The target is the DNA mimic protein DMP19 C-terminal domain-containing protein from Blastococcus sp. TF02-9.

Target sequence: MGHRVLGHPWRTGALPRVVCMTSVDVWSLYKTHADDRSLLSPAQRQVMAVCDWRQEVNADGFENYFRAWGGDTAEEALALLPTVLGDDWAKLLREGMDLLGSPYPIDADSRTNRIDQGQFTDALNGLDERFYALEGSTDADARLNDFVRTEAVGEWPPQNRGPERSFFGRLRRQR

Starting nanobody, numbered sequentially along the chain: DVQLQASGGGSVQAGGSLRLSCVASQNISSFNAMGWYRQVPGSQRERVALIFSGTTFYAGSVEGRFTISRDNAKNSIYLQMNNLKPEDSAVYYCRAVDRRSYWGQGTQVTVSS

All structures here, and every verdict on whether a mutation strengthens, weakens or preserves binding, come from computation rather than measurement.

## Mutant 1: Arg99

Binder Arg99, in CDR3, only grazes target Glu129, Tyr132 and Ala133. What does p.Arg99Thr do?

Predicted binding is about the same, so the starting nanobody remains the working design. Threonine brushes the same three residues, and a few CDR2 contacts drop away. The long, charged side chain seems to contribute little here.

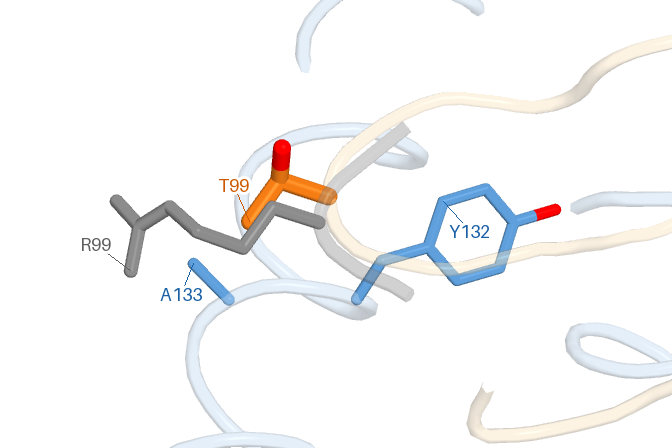
Close-up of p.Arg99Thr, with the old side chain in gray, the new one in orange, and target Tyr132 and Ala133 in blue. In every panel, a dashed line is a polar contact in that particular model; some don't hold up in repeat predictions, and the text doesn't count them.

## Mutant 2: Ala33

In CDR1, binder Ala33 lightly touches target Asn58. How does the larger side chain of p.Ala33Leu fare?

Predicted binding is weaker, and alanine stays. Leucine rests against target Asn58 and Ala59, but binder Asn32 loses target Glu135, and two interactions with target Trp27 disappear. The added bulk probably unsettles nearby contacts.

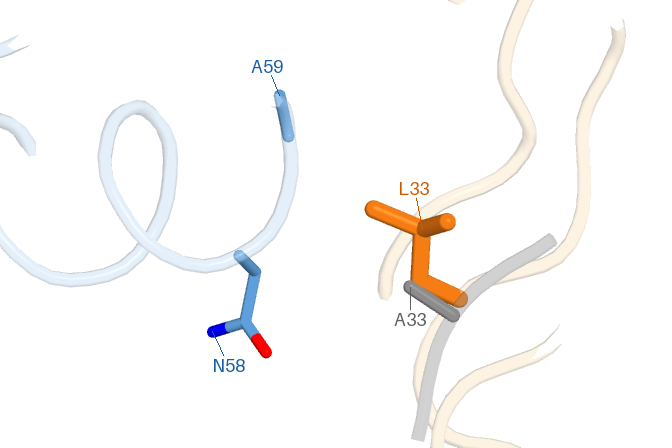
The p.Ala33Leu site with target Asn58 and Ala59.

## Mutant 3: Phe57

Binder Phe57, in CDR2, nestles among target Trp27, Tyr30, Gln55, Phe167 and Phe168. What follows from p.Phe57Ile?

Predicted binding is far weaker, and the mutation is dropped. Isoleucine keeps only faint contact with target Trp27 and Gln55. Although hydrophobic, its short, branched side chain probably cannot span this aromatic patch as a flat ring does.

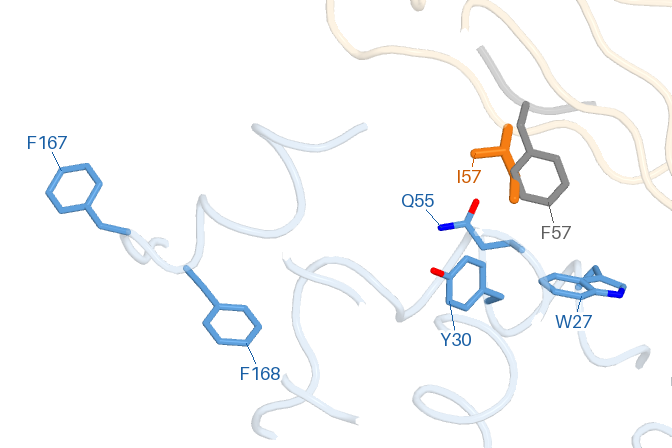
The p.Phe57Ile site with target Trp27, Tyr30, Gln55, Phe167 and Phe168.

## Mutant 4: Asp98

Binder Asp98, in CDR3, just reaches target Tyr132. What happens when p.Asp98Arg reverses its charge?

Predicted binding is stronger, and this mutant becomes the working design. The arginine makes no consistent contact with the target, so contacts do not explain the gain. One possibility is that a positive charge suits the acidic target surface around Glu129 and Glu135.

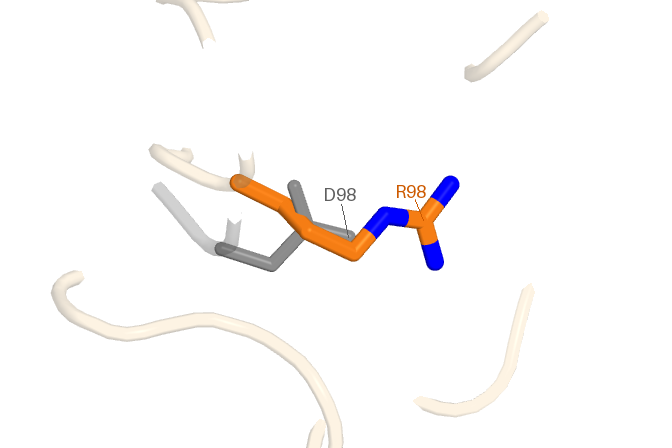
The p.Asp98Arg site, with no target residue near enough to draw.

## Mutant 5: Phe52, Tyr58 and Ala59

In CDR2, binder Phe52 lies against target Trp27, Arg54, Asn58 and Glu135, while the backbones of binder Tyr58 and Ala59 hydrogen-bond to target Ser166. What is the combined effect of p.Phe52Glu, p.Tyr58Lys and p.Ala59Asn?

Predicted binding is much weaker, and none is kept. The nanobody can no longer be placed reliably on the target, leaving no new contacts to interpret. Replacing a well-surrounded ring with a carboxylate is a plausible cause, but the three effects cannot be separated.

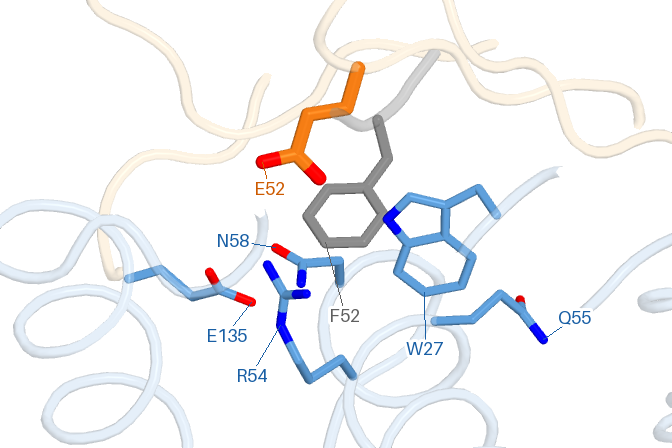
The p.Phe52Glu mutation, overlaid on the earlier design's pose, with target Trp27, Arg54, Gln55, Asn58 and Glu135.

## Mutant 6: Phe52

Binder Phe52 contacts target Trp27, Arg54, Asn58 and Glu135. How does p.Phe52Trp, a larger aromatic, compare?

It gives far weaker predicted binding, so phenylalanine remains. Tryptophan meets target Trp27, Gln55 and Asn58, but neighboring binder Ser53 loses its contact with target Trp27 and its hydrogen bond to target Asp141. The double ring seems too large to fit without disturbing CDR2.

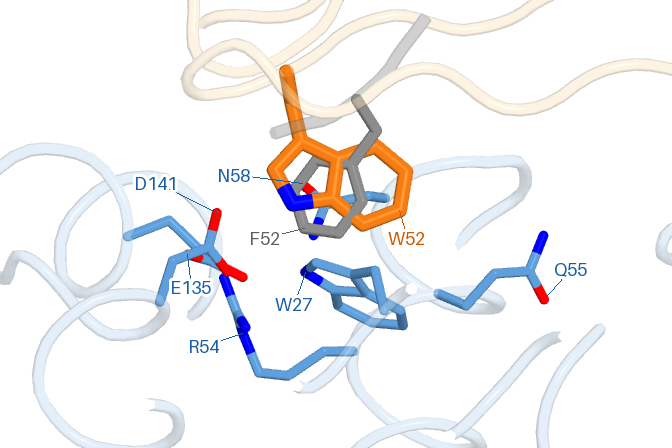
The p.Phe52Trp site with target Trp27, Arg54, Gln55, Asn58, Glu135 and Asp141.

## Mutant 7: Thr55

Binder Thr55, in CDR2, leans on target Trp27. What comes of placing a ring there with p.Thr55Phe?

Predicted binding weakens, and threonine is retained. Phenylalanine touches more of the target, reaching Asp25 and Ser28 as well as Trp27. Both added partners are polar, however, and covering them with a ring that offers no hydrogen bond may cost more than it gains.

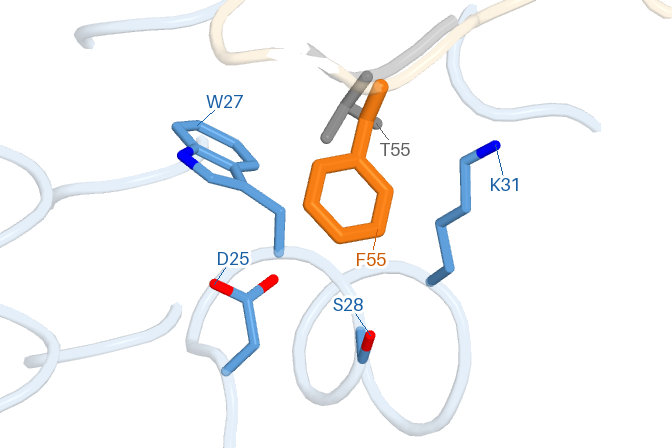
The p.Thr55Phe site with target Asp25, Trp27, Ser28 and Lys31.

## Mutant 8: Ser53, Phe57 and Tyr58

Binder Ser53 touches target Trp27 and hydrogen-bonds to target Asp141. Binder Phe57 occupies the aromatic patch, and the backbone of binder Tyr58 bonds to target Ser166. What do p.Ser53Gly, p.Phe57Tyr and p.Tyr58Trp do together?

Predicted binding is far weaker, and the set is discarded. The nanobody shifts: its Gly53 only skims the serine's former partners, its Tyr57 keeps just target Gln55, and its Trp58 meets target Phe168. Lost hydrogen bonds and aromatic contacts may both matter, though no single mutation can be blamed.

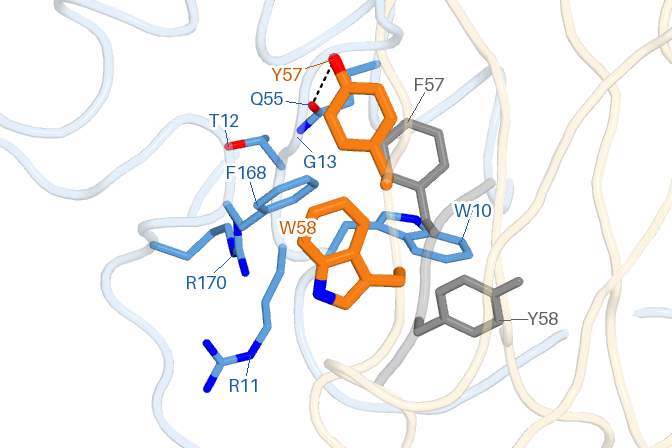
The p.Phe57Tyr and p.Tyr58Trp sites with target Trp10, Arg11, Thr12, Gly13, Gln55, Phe168 and Arg170.

## Mutant 9: Ser101

Binder Ser101, in CDR3, has no lasting contact with the target. What does p.Ser101Pro change?

Predicted binding is stronger, and Pro101 joins Arg98 in the working design. The proline settles against target Tyr132. Proline rings often pair well with aromatic side chains, and the restricted backbone may also steady the loop.

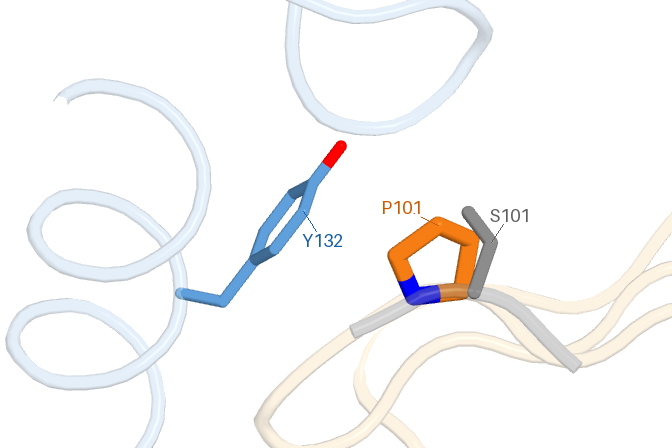
The p.Ser101Pro site with target Tyr132.

## Mutant 10: Gly54

Binder Gly54, in CDR2, makes no regular target contact. What is the effect of adding a side chain through p.Gly54Ser?

Predicted binding is essentially unchanged, so glycine stays. Serine grazes target Asp141, and binder Thr55 gains a hydrogen bond to target Lys31. These additions apparently bring little net benefit.

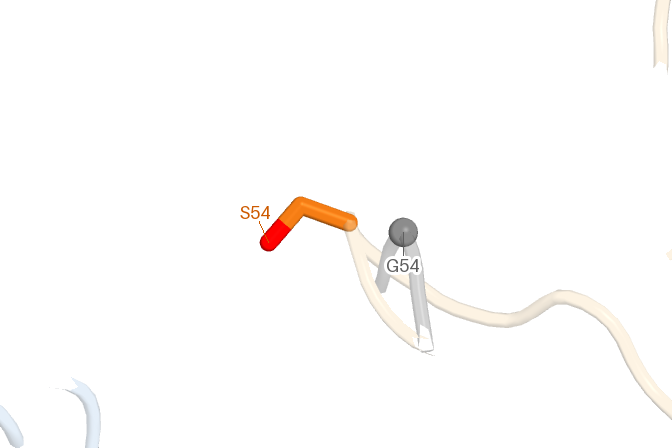
The p.Gly54Ser site, with no target residue close enough to be shown.

## Mutant 11: Ser53

Binder Ser53 sits against target Trp27 and shares a hydrogen bond with target Asp141. How does p.Ser53Glu turn out?

The mutant has much weaker predicted binding and is set aside. Glutamate brings a negative charge close to target Glu135 and Asp141, the hydrogen bond is lost, and the nanobody moves. Charge repulsion is the likely cause, perhaps compounded by the longer side chain.

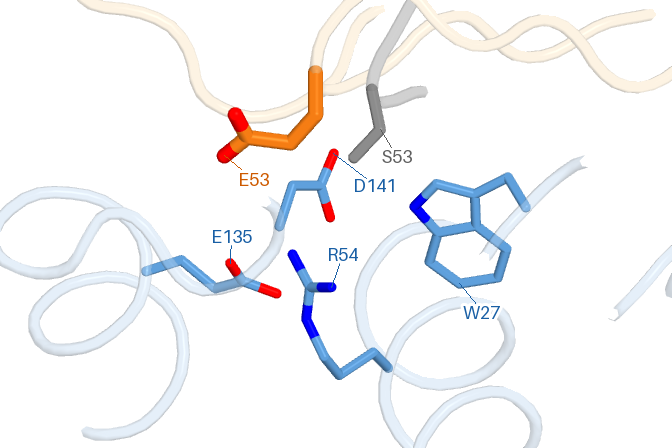
The p.Ser53Glu site with target Trp27, Arg54, Glu135 and Asp141.

## Mutant 12: Arg95

From CDR3, binder Arg95 hydrogen-bonds to target Tyr132 and to the backbone of target Asn58 and Ala59. What results from p.Arg95Asp?

Predicted binding is far weaker, and arginine is kept. Aspartate makes no stable target contact, and the nanobody changes position. In its framework, Tyr37 loses a hydrogen bond to target Ala59, and Arg47 loses a salt bridge to target Glu56. Arginine probably anchors this region by donating hydrogen bonds to backbone carbonyls, which a short carboxylate cannot do.

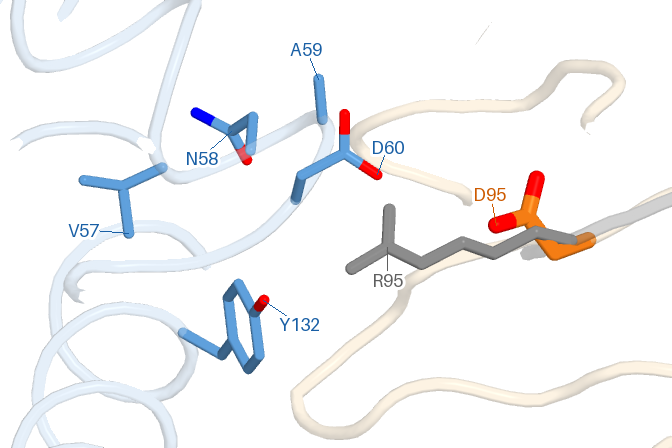
The p.Arg95Asp site with target Val57, Asn58, Ala59, Asp60 and Tyr132.

## Mutant 13: Arg99

Binder Arg99 now brushes target Glu129 and Tyr132. How does the hydrophobic replacement p.Arg99Leu perform?

Predicted binding holds roughly level, and the working design is unchanged. Leucine makes contact with target Ala133, while binder Phe57 loses target Gln55. As with threonine earlier, the result suggests a tolerant position at the edge of the interface.

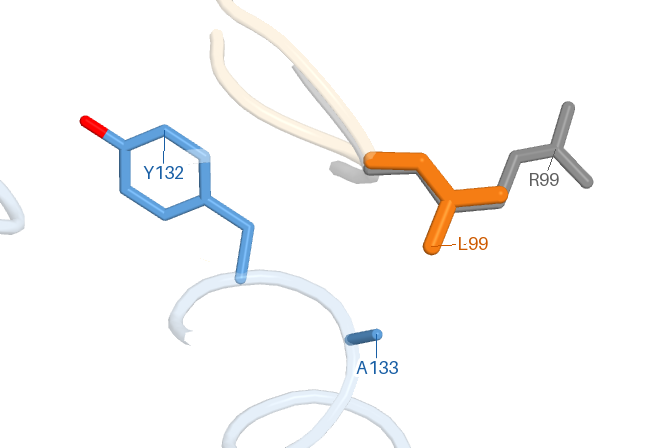
The p.Arg99Leu site with target Tyr132 and Ala133.

## Mutant 14: Thr55, Phe57 and Tyr58

Binder Thr55 contacts target Trp27 and Lys31, binder Phe57 covers the aromatic patch and target Lys31, and binder Tyr58 skims target Arg165 and Phe168. What happens with p.Thr55Gln, p.Phe57Tyr and p.Tyr58Met?

Together they make predicted binding much weaker, and none carries forward. The nanobody shifts, leaving its Gln55 with only glancing contacts and its Tyr57 with just target Phe167 and Phe168, although the Met58 backbone bonds to target Ser166. Both mutants containing Tyr57 fare poorly, hinting that its hydroxyl fits badly, but neither isolates that mutation.

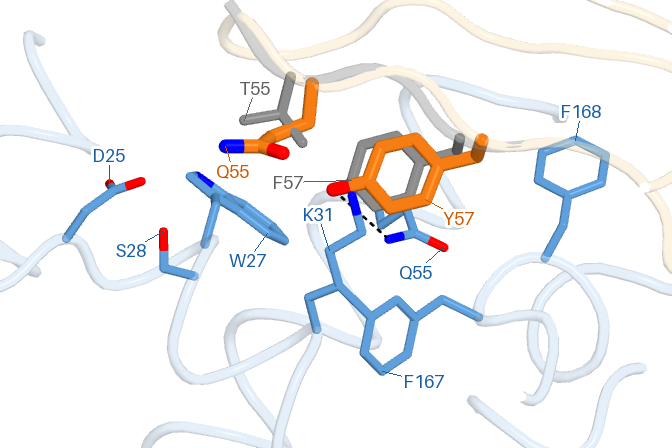
The p.Phe57Tyr and p.Thr55Gln sites with target Asp25, Trp27, Ser28, Lys31, Gln55, Phe167 and Phe168.

## Mutant 15: Phe57

With Arg98 and Pro101 in the binder, its Phe57 touches target Trp27, Tyr30, Lys31, Gln55, Phe167 and Phe168. What does p.Phe57Ile do in this setting?

Once again predicted binding is far weaker, and phenylalanine stays. Isoleucine holds only target Gln55 and Phe168, and binder Thr55 loses target Lys31. A large loss in two backgrounds supports the idea that this patch needs the ring's breadth.

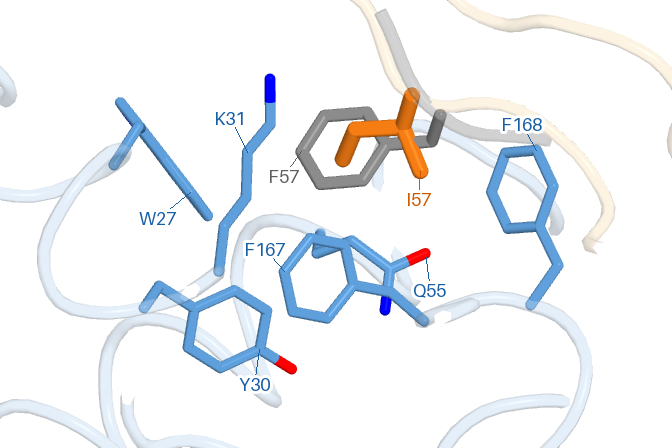
The p.Phe57Ile site with target Trp27, Tyr30, Lys31, Gln55, Phe167 and Phe168.

## Mutant 16: Asn32, Val97 and Arg99

Binder Asn32, in CDR1, lightly touches target Asn58, Tyr132, Glu135 and Gly136. In CDR3, Val97 rests on target Tyr132, and Arg99 grazes target Glu129 and Tyr132. How do p.Asn32Val, p.Val97Gly and p.Arg99Gly fare together?

Predicted binding is stronger, and all three enter the working design. Binder Val32 lies against target Glu135, binder Gly97 has no persistent contact, and binder Gly99 skims target Tyr132, Glu135 and Gly136.

The nanobody also shifts. Its Thr55 gains hydrogen bonds to target Asp25 and the backbone of target Ser28, while its Leu50, Phe52 and Ser53 give up some contact. The glycines may let CDR3 relax into a better overall fit, but the gain belongs to the set as a whole.

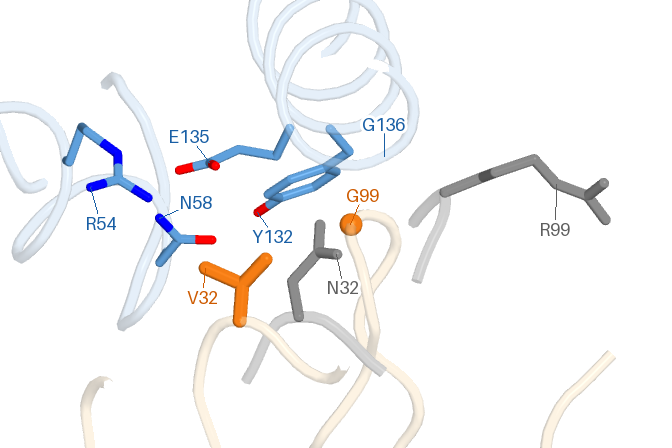
The p.Asn32Val and p.Arg99Gly sites with target Arg54, Asn58, Tyr132, Glu135 and Gly136.

## Mutant 17: Thr55

Binder Thr55 now touches target Trp27, Ser28 and Lys31, with hydrogen bonds to target Asp25 and the Ser28 backbone. What does p.Thr55Phe do here?

Predicted binding is far weaker, so threonine remains. Phenylalanine contacts the same residues but forms neither hydrogen bond, and a restored bond from binder Ser53 to target Asp141 does not compensate. The penalty is larger than in mutant 7, plausibly because the threonine hydroxyl now has partners to lose.

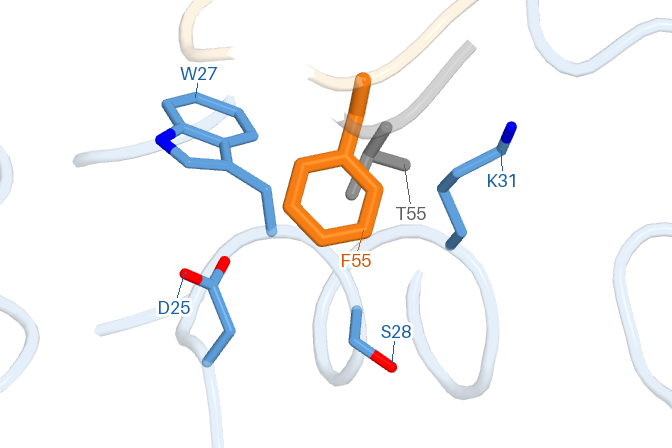
The p.Thr55Phe site with target Asp25, Trp27, Ser28 and Lys31.

## What the predictions favor

The best design is mutant 16, which carries p.Asn32Val, p.Val97Gly, p.Asp98Arg, p.Arg99Gly and p.Ser101Pro. Its predicted binding is far stronger than that of the starting nanobody, and its interface is modelled with confidence.

Final sequence: DVQLQASGGGSVQAGGSLRLSCVASQNISSFVAMGWYRQVPGSQRERVALIFSGTTFYAGSVEGRFTISRDNAKNSIYLQMNNLKPEDSAVYYCRAGRGRPYWGQGTQVTVSS

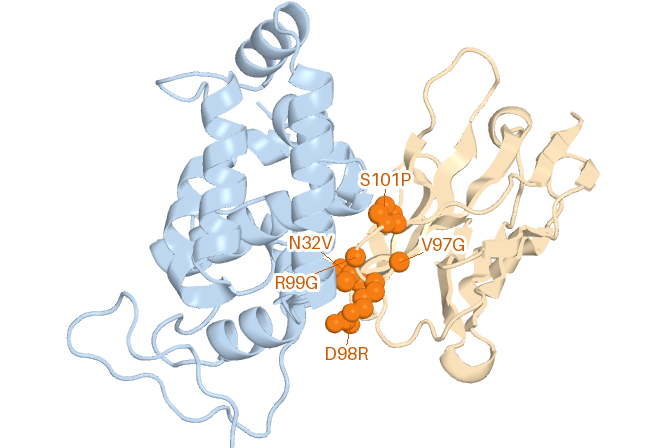
The whole final complex, with the target in pale blue, the binder in pale orange, and side chains that differ from the start as orange spheres.

The predictions favor phenylalanine at binder positions 52 and 57. The first lies against target Trp27, Gln55 and Asn58, and the second against target Tyr30, Lys31, Phe167 and Phe168. Between them, small hydroxyl-bearing side chains suit binder positions 53 and 55. Binder Arg95 supplies hydrogen bonds to the target backbone at Asn58 and Ala59. Framework Tyr37 and Arg47, never mutated here, appear to support it, with Arg47 forming salt bridges to target Glu56 and Asp60.

The room for predicted gains lies mainly in CDR3. Proline is favored at position 101, against target Tyr132, and arginine at 98, which in the final model bonds to the backbone of target Gly136. Binder Arg100 pairs with target Glu129, while position 99 accepts varied side chains. Binder Val32, Gly97 and Gly99 are supported only as a group.

The predictions disfavor acidic side chains at binder positions 53 and 95, added bulk at 33, 52 and 55, and loss of the ring at 57. Extra contact alone is a poor guide when it displaces neighbors or replaces hydrogen bonds.